Scientist: The target is a clan AA aspartic protease from an Armatimonadota bacterium: MEGVVRKLQAVIGIPFSILGRPDIVIEFVVDTGFSGELLLPKEAVEILGLPYQIDVMSTLADGVSRRVALHKATISWNGELLDVGVLATGNRPLLGTALLADHRLEIEFDEDSIVHVY

The starting design is an 80-residue minibinder: DDDDDDDEELAEILKKLLKQLPPDFKKYDPDEAAKFVRSKSPDAFIKFFRELLENVSFRLSLDFFENIRELIRKLKKLQQ

Modelled complex:
Amino acid sequence: MEGVVRKLQAVIGIPFSILGRPDIVIEFVVDTGFSGELLLPKEAVEILGLPYQIDVMSTLADGVSRRVALHKATISWNGELLDVGVLATGNRPLLGTALLADHRLEIEFDEDSIVHVY
Amino acid sequence: DDDDDDDEELAEILKKLLKQLPPDFKKYDPDEAAKFVRSKSPDAFIKFFRELLENVSFRLSLDFFENIRELIRKLKKLQQ
């Protein structure tokens, strides 16, 4: 997988496979402090129509645990289709360490530099 | 009459969102967009964009999501 650095943020476009519609590529910011798979603002989850799965407890940046809806999505990750969880919370799309597990993340923090995940 | 300033601000955010769509999406009806702004409904906005996105392969940028959240936040504030 490749992405790009924008405003010192590592941005990766992830293809989503949604039943009954064409694939959509969604940009995510790589966040090594997020331990889940994917995180999207709940408004985005609602617009995309991602299926609800369950509520989970998630610890926010302020250290407070809150109940957050977990949704399902099918994505293309390094050439393979994966079923992943998407937390419906926060202010912007985040890619977490659960997807980066067993991968190398390489980032040069210059504008337009290529982000590599392999 | 203060609604006119809010309507202009909402219309500008919506205009930014629609410019982020592929060129083929420019077939949307401006009158439907104006009705949408006048409704001041977050739920109507979510339904409108869900239906708009159902039939198109598209790339959703970080700026698109920021604009979506800003529009919904303003709509919720106006519903109070």

Where do they meet?

Colleague: A binder strand pairs with the target's backbone at Val25 and Glu27. Binder helices 3 and 4 flank it, covering the target's helix around Glu43 and Ile47 and reaching its loops at Arg21 and Pro93. All structures and binding outcomes here are predicted, not measured.

Scientist: That design is our first parent sequence. Binder Glu54 rests against target Arg21, and binder Ser57 hydrogen-bonds to target Asp23's backbone. What is the expected outcome of E54A+S57R?

Colleague: Probably unchanged binding, so the parent stays. Alanine keeps the Arg21 contact, while the new arginine only grazes the target loop, suggesting the hydrogen bond is dispensable.

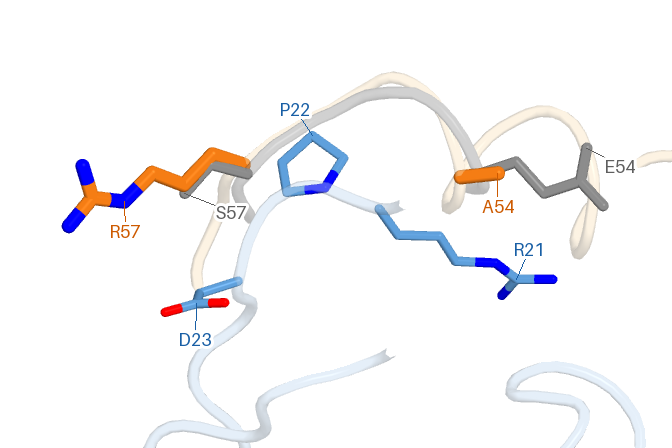
E54A+S57R near target Arg21, Pro22 and Asp23, with old side chains gray, new ones orange and target residues blue. The close-ups each come from a single predicted structure, whose polar contacts are dashed; a bond that most other predictions lack is treated as absent in the text.

Scientist: Binder Glu54 meets target Arg21, Val56 skims target residues 22 to 24, and Ile72 touches target Glu43. Does E54S+V56G+I72R leave affinity intact?

Colleague: Predicted affinity actually increases, and this becomes the parent sequence. Ser54 keeps its position's contact, and Arg72 forms a salt bridge with target Glu43. That charge pairing plausibly helps, though no edit is isolated.

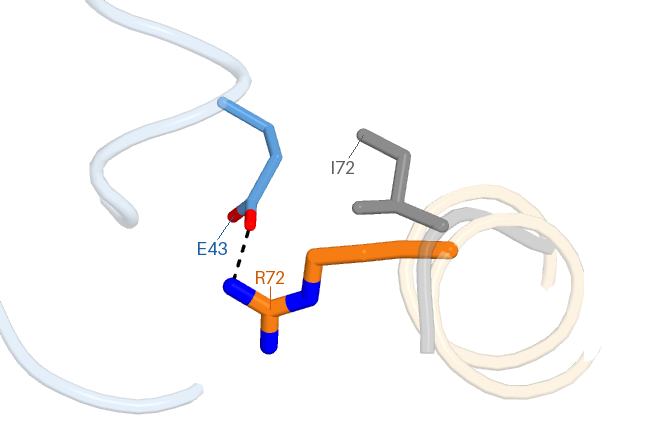
I72R beside target Glu43.

Scientist: Binder Leu53 brushes target Arg21, Ile24 and Ile47, while binder Ile68 contacts target Glu43 and Ile47. Might L53Y+I68V bind more poorly?

Colleague: Yes, poorer binding is expected, and both edits are dropped. Tyrosine reaches further, to target Ile18 and Leu48, but valine loses Ile47. The added contacts may not repay that lost hydrophobic cover.

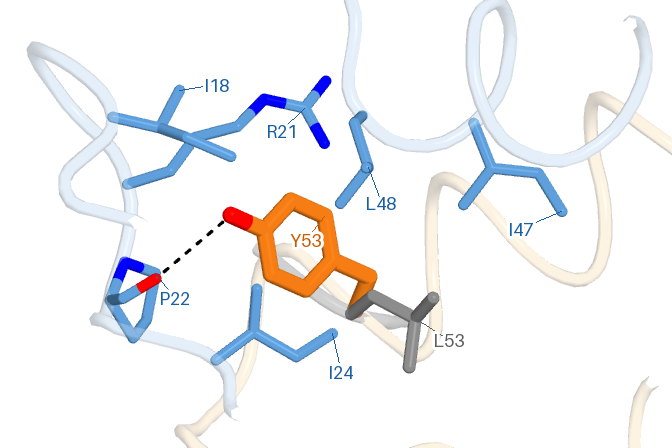
L53Y among target Ile18, Arg21, Ile24, Ile47 and Leu48.

Scientist: Binder Ile46 lies against target Glu43, Glu46 and Ile47. On the binder strand, Arg59 salt-bridges target Glu27, and Leu60 touches target Ile24 and Ile26. What should I46K+R59H+L60W do?

Colleague: Probably diminish binding, so the parent stands. Tryptophan keeps the strand pairing and reaches the target helix, but lysine barely meets that helix, and histidine trades the salt bridge for a hydrogen bond. Either loss could be responsible, as could tryptophan's bulk.

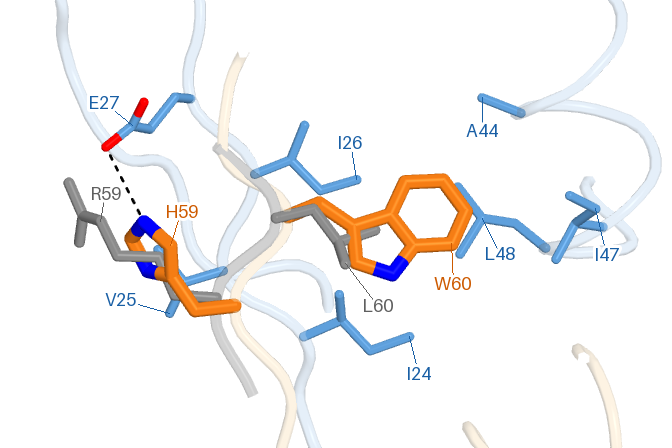
L60W+R59H with target Ile24 through Glu27, Ala44, Ile47 and Leu48.

Scientist: Binder Val37, in helix 2, has no stable target contact, and Phe65, in helix 4, meets target Ile26, Ala44 and Pro93. Is affinity preserved with V37I+F65I?

Colleague: It is predicted to rise, and both edits carry forward. Ile65 sits against target Pro41 and Pro93, and binder Arg69 takes over the salt bridge to target Glu43 from binder Arg72. Helix 4 may seat better, though Ile37 could contribute through the fold.

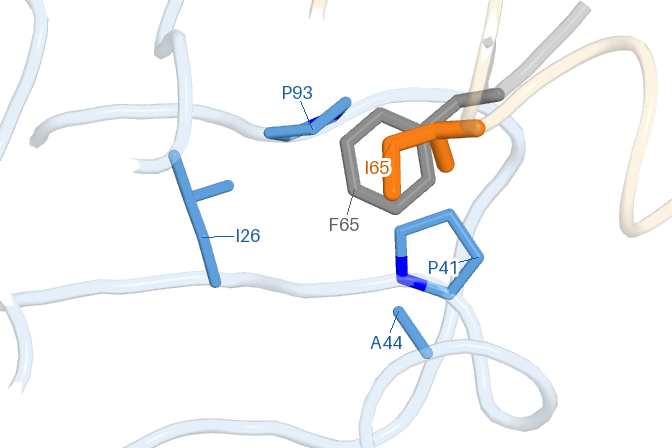
F65I among target Ile26, Pro41, Ala44 and Pro93.

Scientist: Besides that bridge, binder Arg69 touches target Pro41 and Asn91. Binder Leu62 contacts target Val11, Glu27, Val29 and Pro93. Might L62M+R69N weaken binding?

Colleague: Yes, weaker binding is expected, so neither is kept. Methionine retains the hydrophobic contacts but loses a backbone hydrogen bond to target Glu27. Short, neutral asparagine scarcely reaches the target and forfeits the salt bridge, a likely cost.

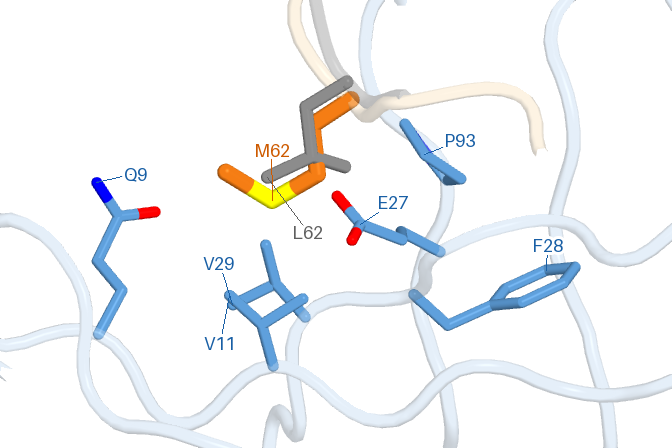
L62M near target Val11, Glu27, Val29 and Pro93.

Scientist: Binder Glu12, in helix 1, makes no lasting target contact, while Phe45 touches target Ile47. What is expected from E12A+F45M?

Colleague: Probably improved binding, giving a new parent sequence. Neither new residue steadily touches the target, but binder Ile46 regains target Ile47, and hydrogen bonds form to target Arg21 and Asp23. Any benefit seems indirect.

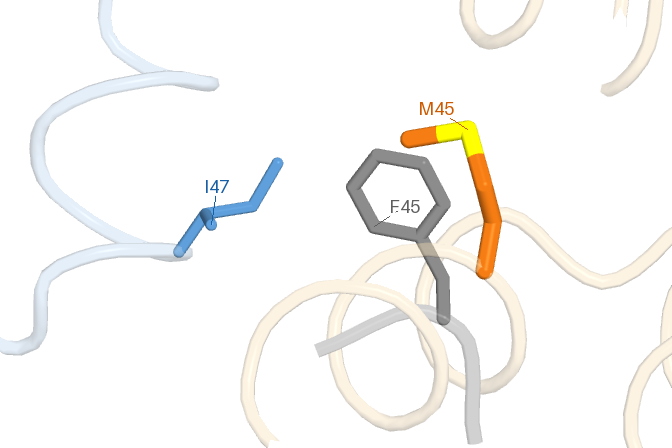
F45M beside target Ile47.

Scientist: Those hydrogen bonds come from binder Leu53's backbone and Ser57, and binder Phe49 leans on target Ile47. Does F49V+L53E+S57N leave affinity intact?

Colleague: No, predicted affinity drops sharply, and the parent stays. No reliable bound arrangement emerges, so contacts cannot explain it. Shrinking one hydrophobic residue and charging another might undermine helix 3's packing.

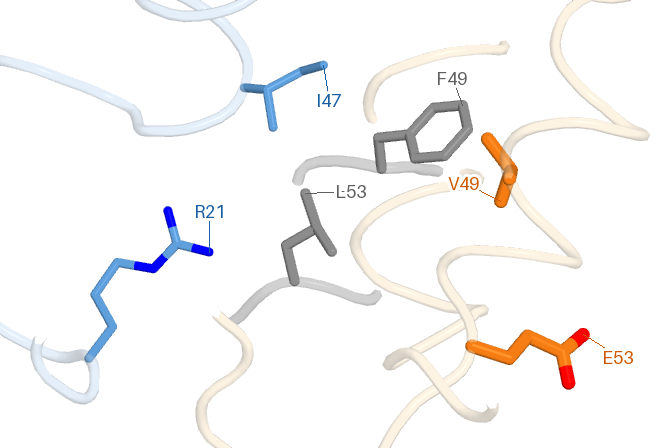
L53E+F49V laid onto the parent's pose, near target Arg21 and Ile47.

Scientist: Binder Leu60 touches target Ile26, and Ile65 touches target Pro41 and Pro93. Might L60R+I65Y bind less well?

Colleague: Yes, it is expected to, and it is set aside. Arg60 keeps the strand pairing but brings charge against target Ile24 and Ile26, which may be unfavorable. Tyr65 leaves the prolines for target Ala44, Ile47 and Leu48, another possible cost.

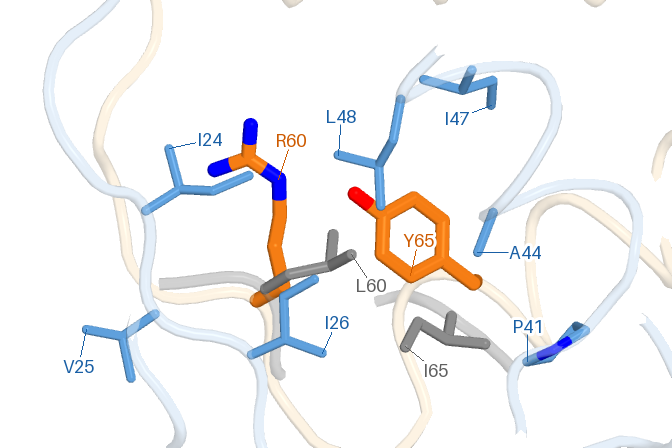
L60R+I65Y among target Ile24, Ile26, Pro41, Ala44, Ile47 and Leu48.

Scientist: Binder Phe49 and Arg50 cover target Ile47, with Arg50 also bonding to target Glu46's backbone. Binder Arg72 now salt-bridges target Glu43 and Glu46. What is the expected outcome of F49I+R50Y+R72N?

Colleague: Probably similar binding, leaving the parent in place. Ile49 still meets target Ile47, Tyr50 spreads onto target Arg21, Leu48 and Gly49, and Asn72 hydrogen-bonds to target Glu43. Broader packing may offset the lost salt bridges.

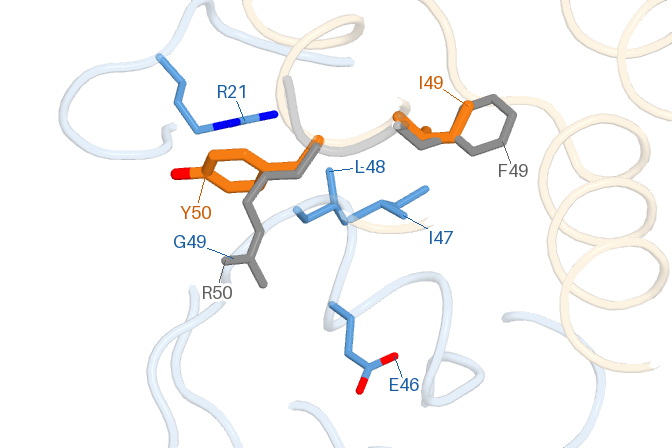
R50Y+F49I near target Arg21 and Glu46 through Gly49.

Scientist: Binder Ser54 grazes target Arg21 and Pro22, and Leu60 rests on target Ile26. Does affinity hold with S54E+L60R?

Colleague: No, a large drop is predicted, with no dependable complex, so both are discarded. Charge at the hydrophobic position 60 is again a suspect. However, each residue appears in an earlier design that docks, so the severity is unexplained.

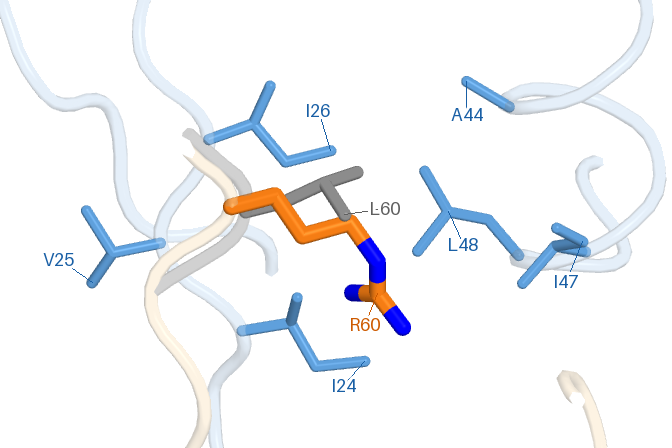
L60R with target Ile24, Val25, Ile26, Ala44, Ile47 and Leu48.

Scientist: Binder Phe36 and Glu66 lack steady target contacts, while Ile65 meets target Pro41 and Pro93. Might F36L+I65W+E66D bind more poorly?

Colleague: No; it is predicted to bind better and becomes the parent sequence. Trp65 spans target Ala44 and Pro93, Asp66 salt-bridges target Arg92, and Leu36 stays off the interface. Binder Leu62 also gains target Phe28 and Arg92. The broad ring and the charge pair may both help, but their effects cannot be separated.

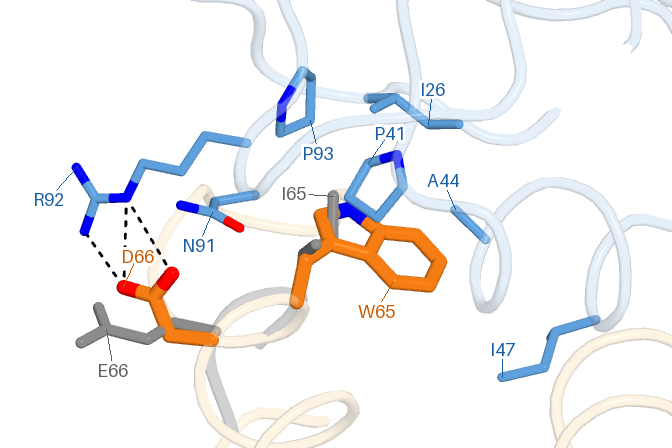
I65W+E66D near target Pro41, Ala44, Arg92 and Pro93.

Scientist: Alongside Trp65's contacts, binder Ile68 touches target Glu43 and Ile47, and binder Arg69 meets target Pro41, Glu43 and Asn91. What should W65I+I68L+R69N do?

Colleague: Probably diminish binding, so the parent remains. Ile65 returns to the target prolines, Leu68 keeps only target Ile47, and Asn69 just hydrogen-bonds to target Asn91's backbone. Reduced helix 4 contact with target Glu43 may matter, as in the earlier R69N design.

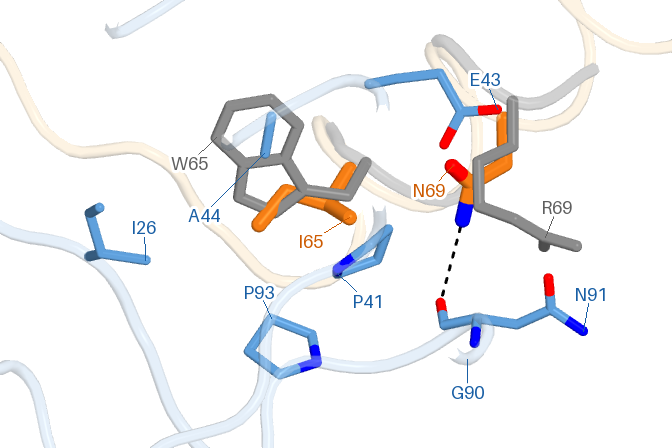
W65I+R69N near target Pro41, Glu43, Ala44, Asn91 and Pro93.

Scientist: In the binder's loops, Ser57 brushes target Pro22 and Asp23, and Ser61 brushes target Glu27. Does S57V+S61Q leave affinity intact?

Colleague: Yes, predicted affinity is about the same, and the parent is retained. Valine remains peripheral, while glutamine settles against Glu27. These positions flanking the strand seem to offer little gain.

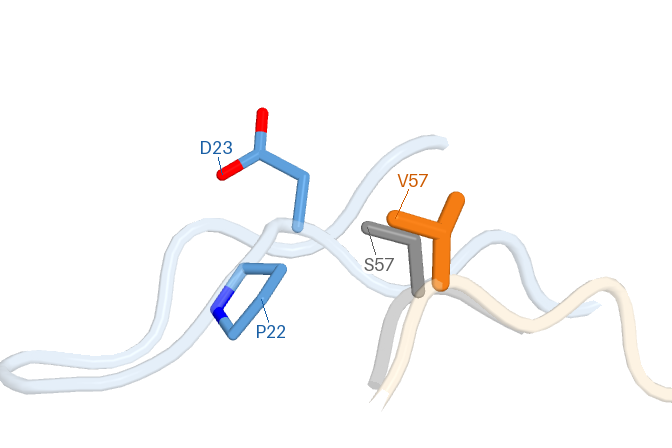
S57V beside target Pro22 and Asp23.

Scientist: Binder Leu53 now contacts target Ile24, and Trp65 covers target Ala44 and Pro93. Might L53D+W65F weaken binding?

Colleague: Yes, far poorer binding is expected, with no credible docking, and neither edit survives. Phe65 is compatible with docking in earlier designs, so suspicion falls on aspartate beside a hydrophobic surface. That echoes the L53E design, although neither acid is tested alone.

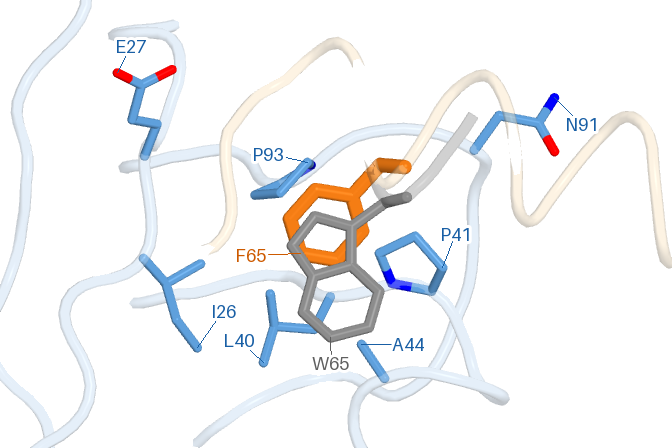
W65F with target Ile26, Pro41, Ala44 and Pro93.

Scientist: Binder Asp1 and Asp2 have no stable target contact. What is expected from D1N+D2F?

Colleague: Probably unchanged binding, so the parent stays. Neither replacement engages the target, presumably because this terminus lies away from the site.

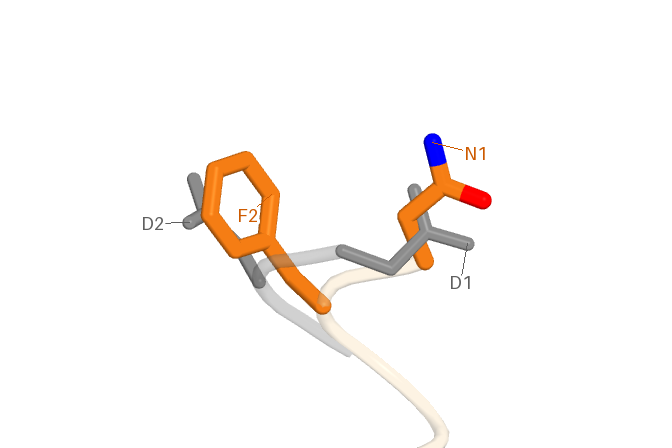
D1N+D2F, with no target residue close enough to draw.

Scientist: Which design is best overall?

Colleague: The one carrying E12A+F36L+V37I+F45M+E54S+V56G+F65W+E66D+I72R, with a confidently modelled interface and far better predicted binding than the start: DDDDDDDEELAAILKKLLKQLPPDFKKYDPDEAAKLIRSKSPDAMIKFFRELLSNGSFRLSLDFWDNIRELRRKLKKLQQ

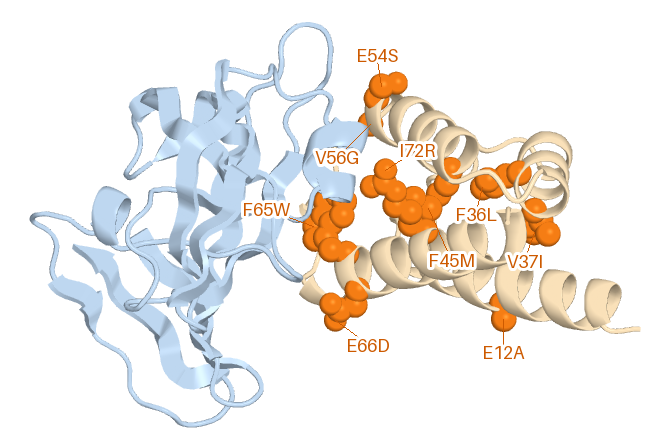
The final complex, with the target pale blue, the binder pale orange and side chains differing from the start as orange spheres.

Scientist: What does this target want from a binder?

Colleague: The predictions favor a binder strand, Phe58 to Leu60, paired with target Val25 and Glu27, with binder Arg59 matching Glu27's charge. Hydrophobic side chains surround it: binder Ile46, Phe49 and Ile68 on target Ile47, binder Leu53 and Leu60 on target Ile24, and binder Leu62 and Trp65 on target Pro93.

They also favor complementary charges on helix 4, with binder Arg69 and Arg72 near target Glu43, and binder Asp63 and Asp66 facing target Arg92. They disfavor designs with an acid at binder position 53, arginine at 60 or asparagine at 69, and extra contacts from larger rings guarantee nothing. Because the edits come in groups, each single-position preference remains an inference.